Client: The target is bacterial glycine cleavage system protein H: MSNIEQYVEIEDCWVGQCGQEFYVGLLPSTIEKIGNVTFVDRIPIGKILSKGAIIGILETSKLGDWPLKSPVNALVLAFNDKLNKNPALCIACDMDENWIVKCRVQGISVISDLGEARTR

The starting minibinder is: DDELERMERYVKKQKKFMKKYIRRRKEGGKENDELELILRVLKRIHRIIKRLRRAKESGEFSEELEKEIEHLYRRVREIFKLIDKLMEEMENQ

In silico complex, binder last:
Amino acid sequence: MSNIEQYVEIEDCWVGQCGQEFYVGLLPSTIEKIGNVTFVDRIPIGKILSKGAIIGILETSKLGDWPLKSPVNALVLAFNDKLNKNPALCIACDMDENWIVKCRVQGISVISDLGEARTR
Amino acid sequence: DDELERMERYVKKQKKFMKKYIRRRKEGGKENDELELILRVLKRIHRIIKRLRRAKESGEFSEELEKEIEHLYRRVREIFKLIDKLMEEMENQ
Repeated sequence: MSNIEQYVEIEDCWVGQCGQEFYVGLLPSTIEKIGNVTFVDRIPIGKILSKGAIIGILETSKLGDWPLKSPVNALVLAFNDKLNKNPALCIACDMDENWIVKCRVQGISVISDLGEARTR
Repeated sequence: DDELERMERYVKKQKKFMKKYIRRRKEGGKENDELELILRVLKRIHRIIKRLRRAKESGEFSEELEKEIEHLYRRVREIFKLIDKLMEEMENQ
């Protein structure tokens, strides 16, 4: 169970901090744009994410195969494996459940260095 | 019928091309995880085309099948556009 306290909005994503770890998920505005999600590519642990690079391609109801771009430079620590059997979870309204990856953001230890932090 | 066969040919060609392009870039030290993601999508799309072709060739006729075929056309067009865009970006670097 994650205890995300603060988050920032970057491009299509929210990025939230829990301790030294960061979570990445889809913003409500992104969810409205893409619609339902029926497939999410698994992102392997240990992958290096580059900001702006495609890290997965989602099968969506409104926009078809939609490329998800990373909001940060980061090292993947975990993928939300619940998405394998329930991809629609990534469009739920709960940050504890709808996150896609957990990561360590390169050179960043506090969320306010990523942008304007919001309280959950 | 002829449309699905044509679509499968295009997707097969693109898969072969993408595999060669990825290999060439790896040999030149320019690996790209985005291209690997796209190749996986092409493989999934190819499997779907095969399934729909079998259904249509067996004489299956339904509004649902026709909707699946129409949706598939959109997916193929969108993934090909994404491929062209990515390759242009990488060649301009």

Consultant: All the structures and outcomes here are computed predictions for the binding interface, not measurements.

Client: True or false: E31->S weakens the binder.

Consultant: False, it is predicted to bind more strongly. This binder loop position makes no lasting contact with the target as either glutamate or serine, so the contacts don't explain the gain. The swap enters the working design, our best so far and the basis for the next round.

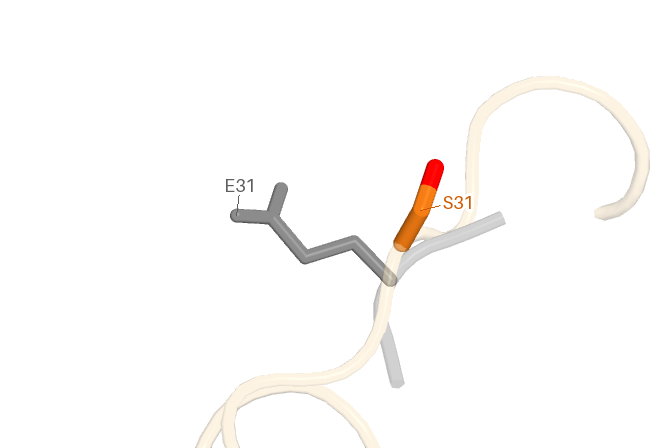
E31->S, with no target residue near enough to draw; close-ups show old side chains in gray, new ones in orange and target residues in blue. Only one of the repeated predictions is pictured each time, with dashes for its possible hydrogen bonds; a bond that most other predictions lack is treated as absent in the text.

Client: Is R74->K, in helix 3, worth pursuing for binding?

Consultant: Not at this point; predicted binding is unchanged. Both side chains are positive and neither engages the target steadily, so R74 stays.

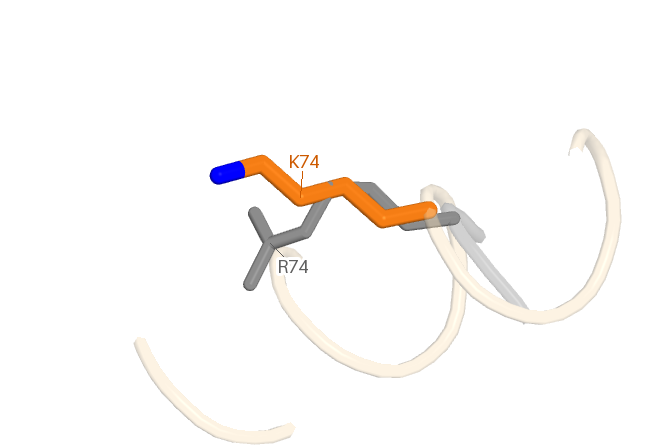
R74->K, with no target residue in range.

Client: Suppose R75->L were present, next door. Would this be a poorer binder?

Consultant: Yes, a far poorer one in the prediction. R75 lies against the target's E59 and forms salt bridges with it and D65. Leucine cannot pair with those acids, which may be why no reliable binding pose emerges. We keep arginine.

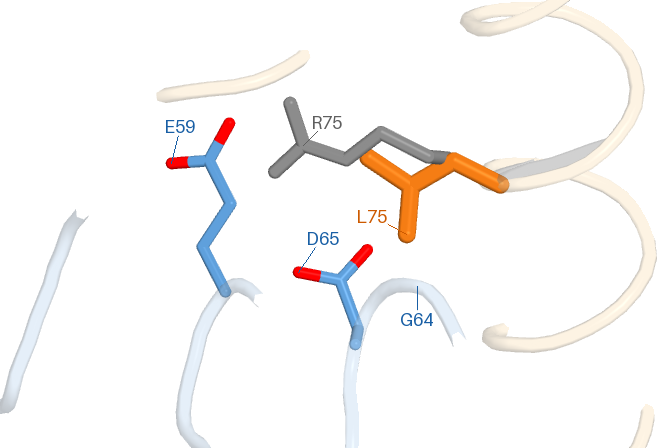
R75->L overlaid on the earlier pose, beside target E59, G64 and D65.

Client: Suppose R44->F were introduced in helix 2. What would happen to binding?

Consultant: It would probably weaken sharply. R44 rests on the target's F39 and makes a salt bridge with D41. Phenylalanine might seem a good partner for F39, but it offers D41 no charge, and the variant cannot be placed with confidence. R44 remains.

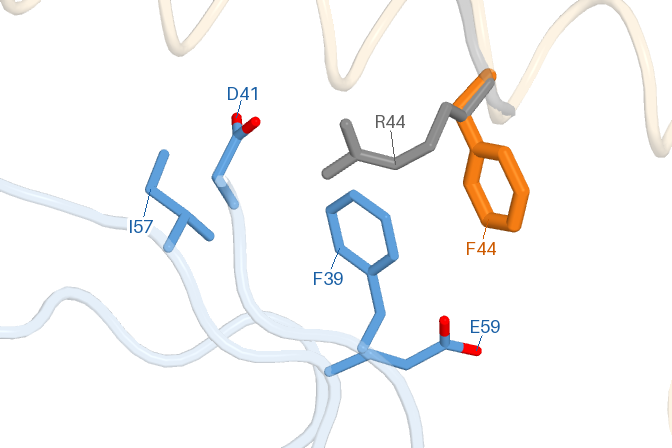
R44->F overlaid on the earlier pose, beside target F39, D41, I57 and E59.

Client: Does E34->K, also in helix 2, compromise recognition of the target?

Consultant: Yes, severely, according to the model. E34 sits against the target's A53 and I54 and hydrogen-bonds to the I54 backbone. Lysine reverses the charge and cannot accept a hydrogen bond, plausibly why the pose becomes uncertain. We drop the swap.

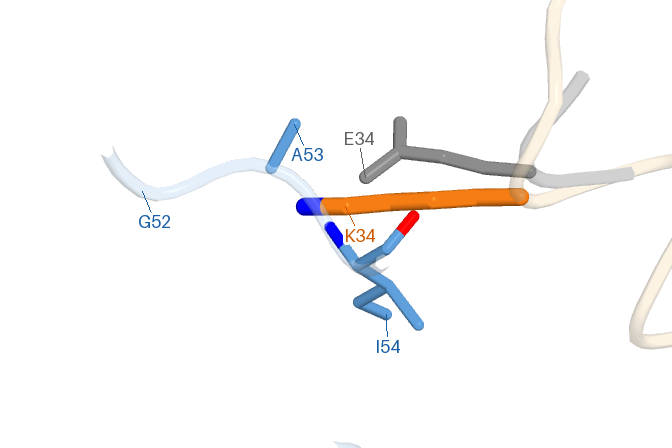
E34->K overlaid on the earlier pose, beside target G52, A53 and I54.

Client: True or false: E78->S, in helix 3, weakens the binder.

Consultant: False, predicted binding becomes much stronger. Glutamate has no stable contact here, whereas serine nestles against the target's G64 and hydrogen-bonds to the backbone of D65. Binder L37 and L82 also gain packing on target I57, and binder R75 on D65. Replacing a long acid with a small hydroxyl side chain probably lets the helix settle closer to this acidic patch. S78 joins the working design.

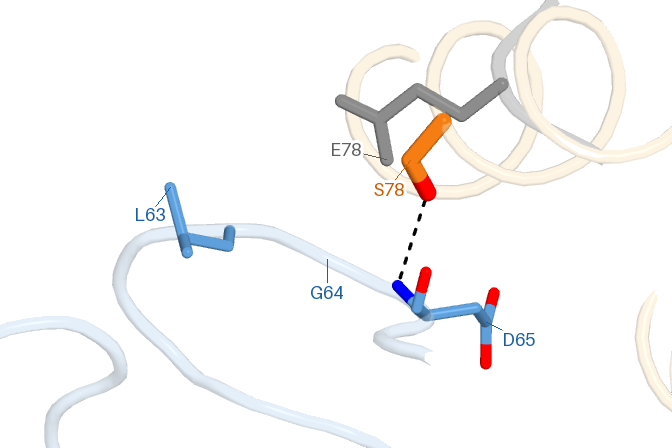
E78->S beside target L63, G64 and D65.

Client: Is L86->V, further along that helix, worth pursuing?

Consultant: Yes, it is expected to bind better, and we keep it. Leucine has no consistent contact, and valine only grazes the target's I54. Elsewhere, binder H71 gains a hydrogen bond to target E59, and binder R74 packs against target G64, so the benefit may come from a small shift of the helix.

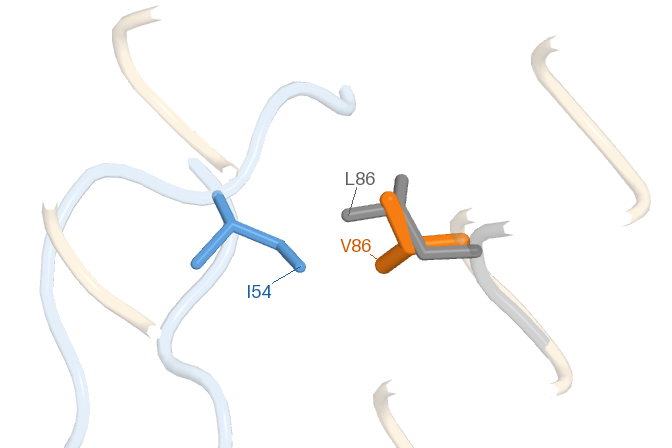
L86->V beside target I54.

Client: Suppose L42->A were present in helix 2. Would this be a poorer binder?

Consultant: Yes, the model makes it poorer. Neither residue holds on to the target directly, yet the binder's L37, H71 and R74 lose their respective contacts with target I57, E59 and G64, while binder R44 gains a salt bridge to E59. Leucine's bulk may support the helices' arrangement, so it stays.

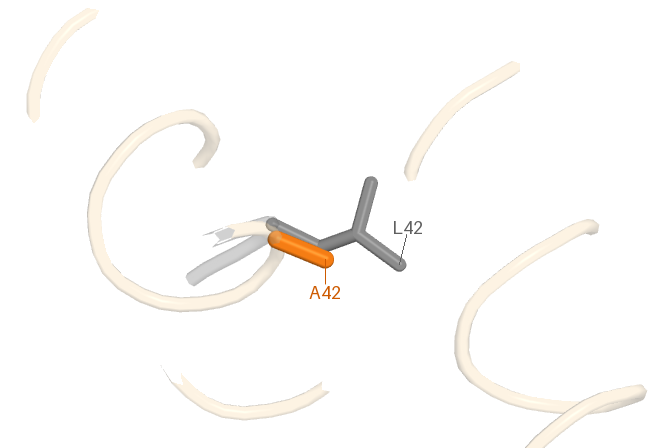
L42->A, with no target residue in range.

Client: Suppose R44->H were introduced. What would happen?

Consultant: Binding would likely fall steeply. In place of arginine's contacts with target F39 and D41, there is no dependable pose. Histidine is shorter and mostly uncharged, so, like the phenylalanine result, this suggests a need for reach and positive charge. We retain R44.

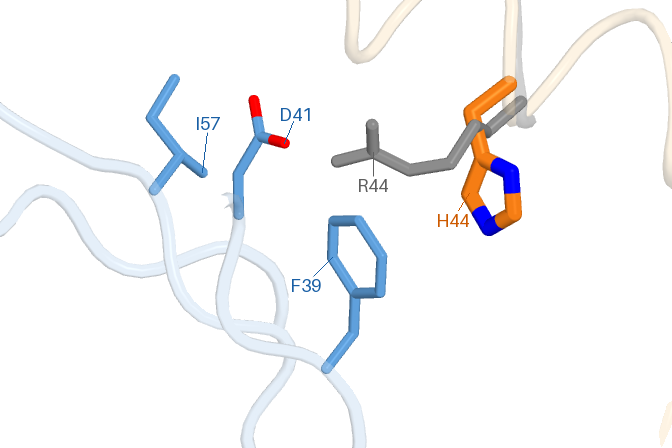
R44->H overlaid on the earlier pose, beside target F39, D41 and I57.

Client: Does H71->Y, in helix 3, compromise recognition?

Consultant: No, predicted recognition is essentially unaffected. Histidine hydrogen-bonds to the target's E59; tyrosine instead leans on target T60 and bonds to its backbone. The exchange looks even, and H71 stays.

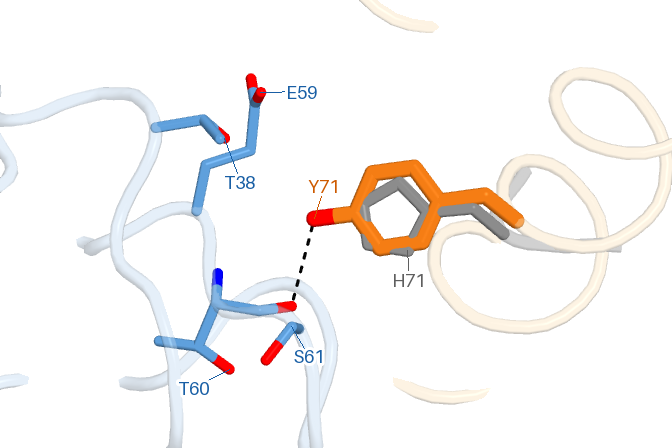
H71->Y beside target T38, E59, T60 and S61.

Client: True or false: R74->F weakens the binder.

Consultant: False; computed binding barely shifts. By now R74 hydrogen-bonds to the backbone of target S61 and touches G64. Phenylalanine gives up that bond but spreads across the loop at K62, L63 and G64. Binder S78 gains a hydrogen bond to the L63 backbone, while binder R75 stops packing on target D65. Gains and losses seem to cancel, so we leave the swap out.

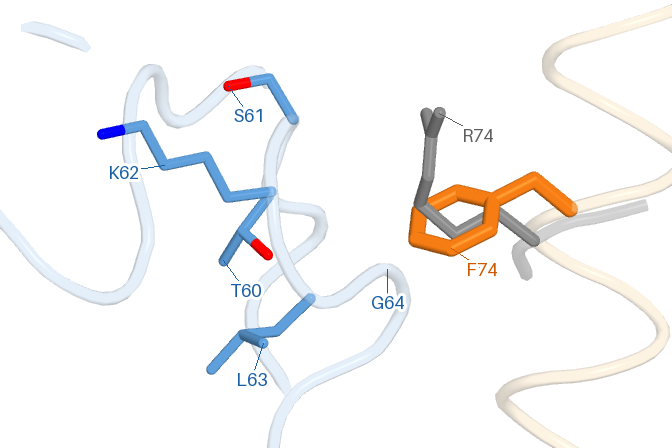
R74->F beside the target loop from T60 to G64.

Client: Is R74->K worth pursuing in the current working design?

Consultant: Yes, this time it is predicted to bind better, and we adopt it. Lysine keeps arginine's hydrogen bond to the target's S61 backbone and its packing on G64, so the contacts don't reveal the advantage. The position now reaches the target, which may be why a previously neutral swap matters.

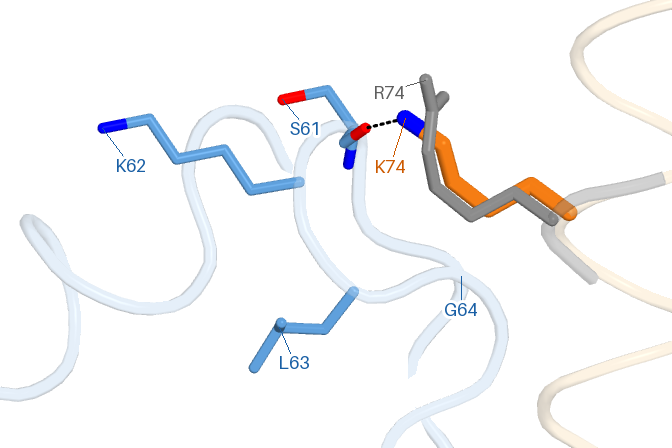
R74->K beside target S61, K62, L63 and G64.

Client: Suppose R75->L were present alongside that lysine. Would this be a poorer binder?

Consultant: Yes, again far poorer in the model. Arginine both packs and pairs with target E59 and D65, while leucine yields no trustworthy pose. The accumulated swaps apparently cannot compensate, and R75 stays.

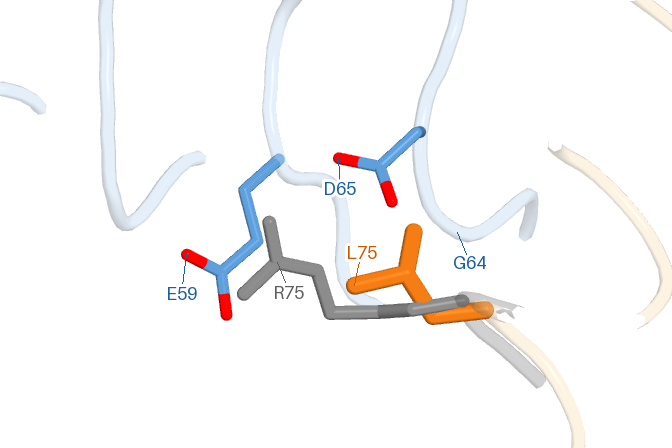
R75->L overlaid on the preceding design's pose, beside target E59, G64 and D65.

Client: Suppose R75->K were introduced instead. What would happen?

Consultant: Binding would probably weaken greatly. Lysine keeps the salt bridges to target E59 and D65 and still packs on D65, but no longer on E59, and binder L37 loses target I57. Charge alone seems insufficient; arginine's longer reach and broad, flat tip may fit these acids better. We reject the swap.

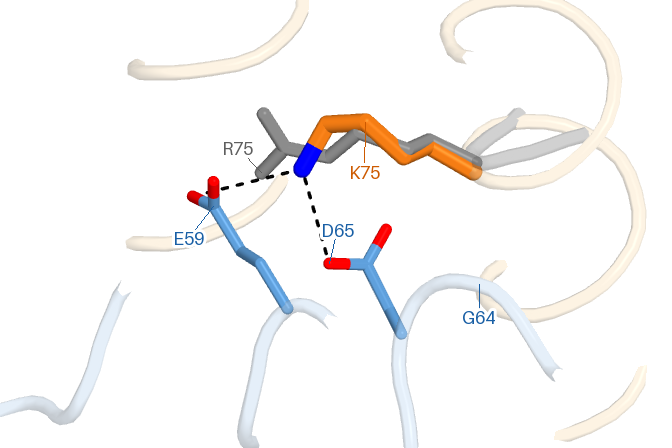
R75->K beside target E59, G64 and D65.

Client: Does I48->K, in helix 2, compromise recognition?

Consultant: No, predicted recognition improves, and K48 goes into the working design. Neither side chain is in steady touch with the target, although binder L37 gains packing on target D41. Added positive charge might suit the target's acidic surface, but no direct contact shows that.

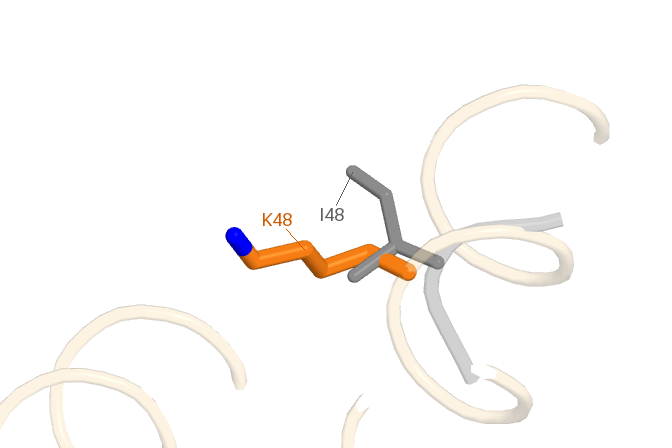
I48->K, with no target residue in range.

Client: True or false: F17->L, in helix 1, weakens the binder.

Consultant: False; modelled binding hardly moves. One hydrophobic residue replaces another, and neither has a persistent target contact. F17 stays.

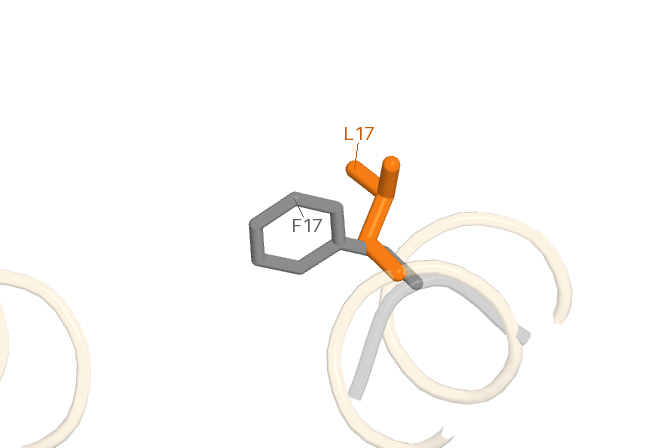
F17->L, with no target residue in range.

Client: Is R75->L worth pursuing now that K48 is present?

Consultant: No, it is predicted to bind far worse. Leucine does find a place, against target D65 and P67, but arginine's salt bridges to E59 and D65 are gone. Binder R44 picks up a salt bridge to E59, while binder L37 and V41 lose their packing on target I57 and D65, respectively. Hydrophobic contact seems a poor substitute here, so R75 remains.

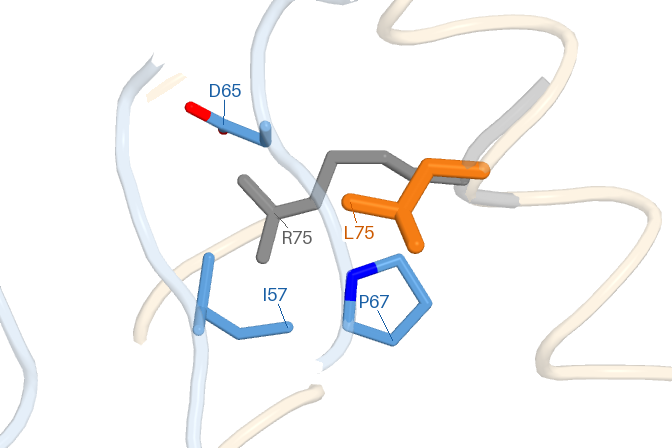
R75->L with the old binder overlaid on the new pose, beside target I57, D65 and P67.

Client: Which design comes out best overall?

Consultant: The one combining E31->S, I48->K, R74->K, E78->S and L86->V. It is predicted to bind far better than the start, with a confidently modelled interface. Its sequence is: DDELERMERYVKKQKKFMKKYIRRRKEGGKSNDELELILRVLKRIHRKIKRLRRAKESGEFSEELEKEIEHLYKRVRSIFKLIDKVMEEMENQ

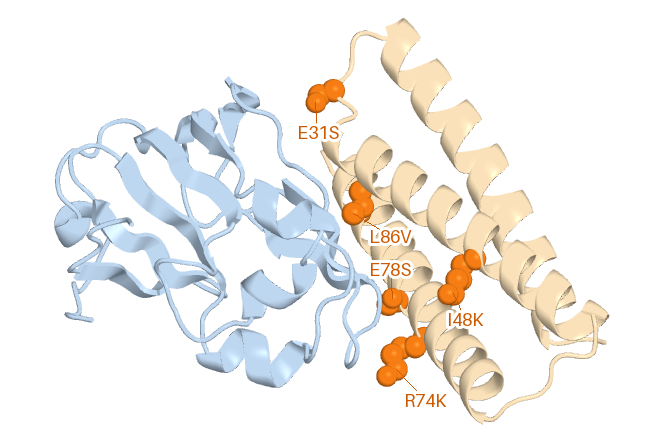
The final complex, with the target pale blue, the binder pale orange and the changed side chains as orange spheres.

Client: What does this target want from a binder?

Consultant: The predictions favor arginine at binder position 75, pairing with target E59 and D65, and at 44, spanning F39 and D41. They favor glutamate at 34 for the target's I54 backbone, and a small serine at 78 for the D65 backbone. Binder L37, V41 and L82 supply hydrophobic packing around target I57, and binder R40 and D33 pair with target D41 and K47, though no round tests these individually.

Binder positions 71 and 74 tolerate aromatic rings, with lysine preferred at 74 once it reaches the target's S61 loop. S31, K48 and V86 are favored too, seemingly indirectly.

The predictions argue against leucine or even lysine at binder 75, aromatic rings at 44, lysine at 34, glutamate at 78, and trimming L42 to alanine.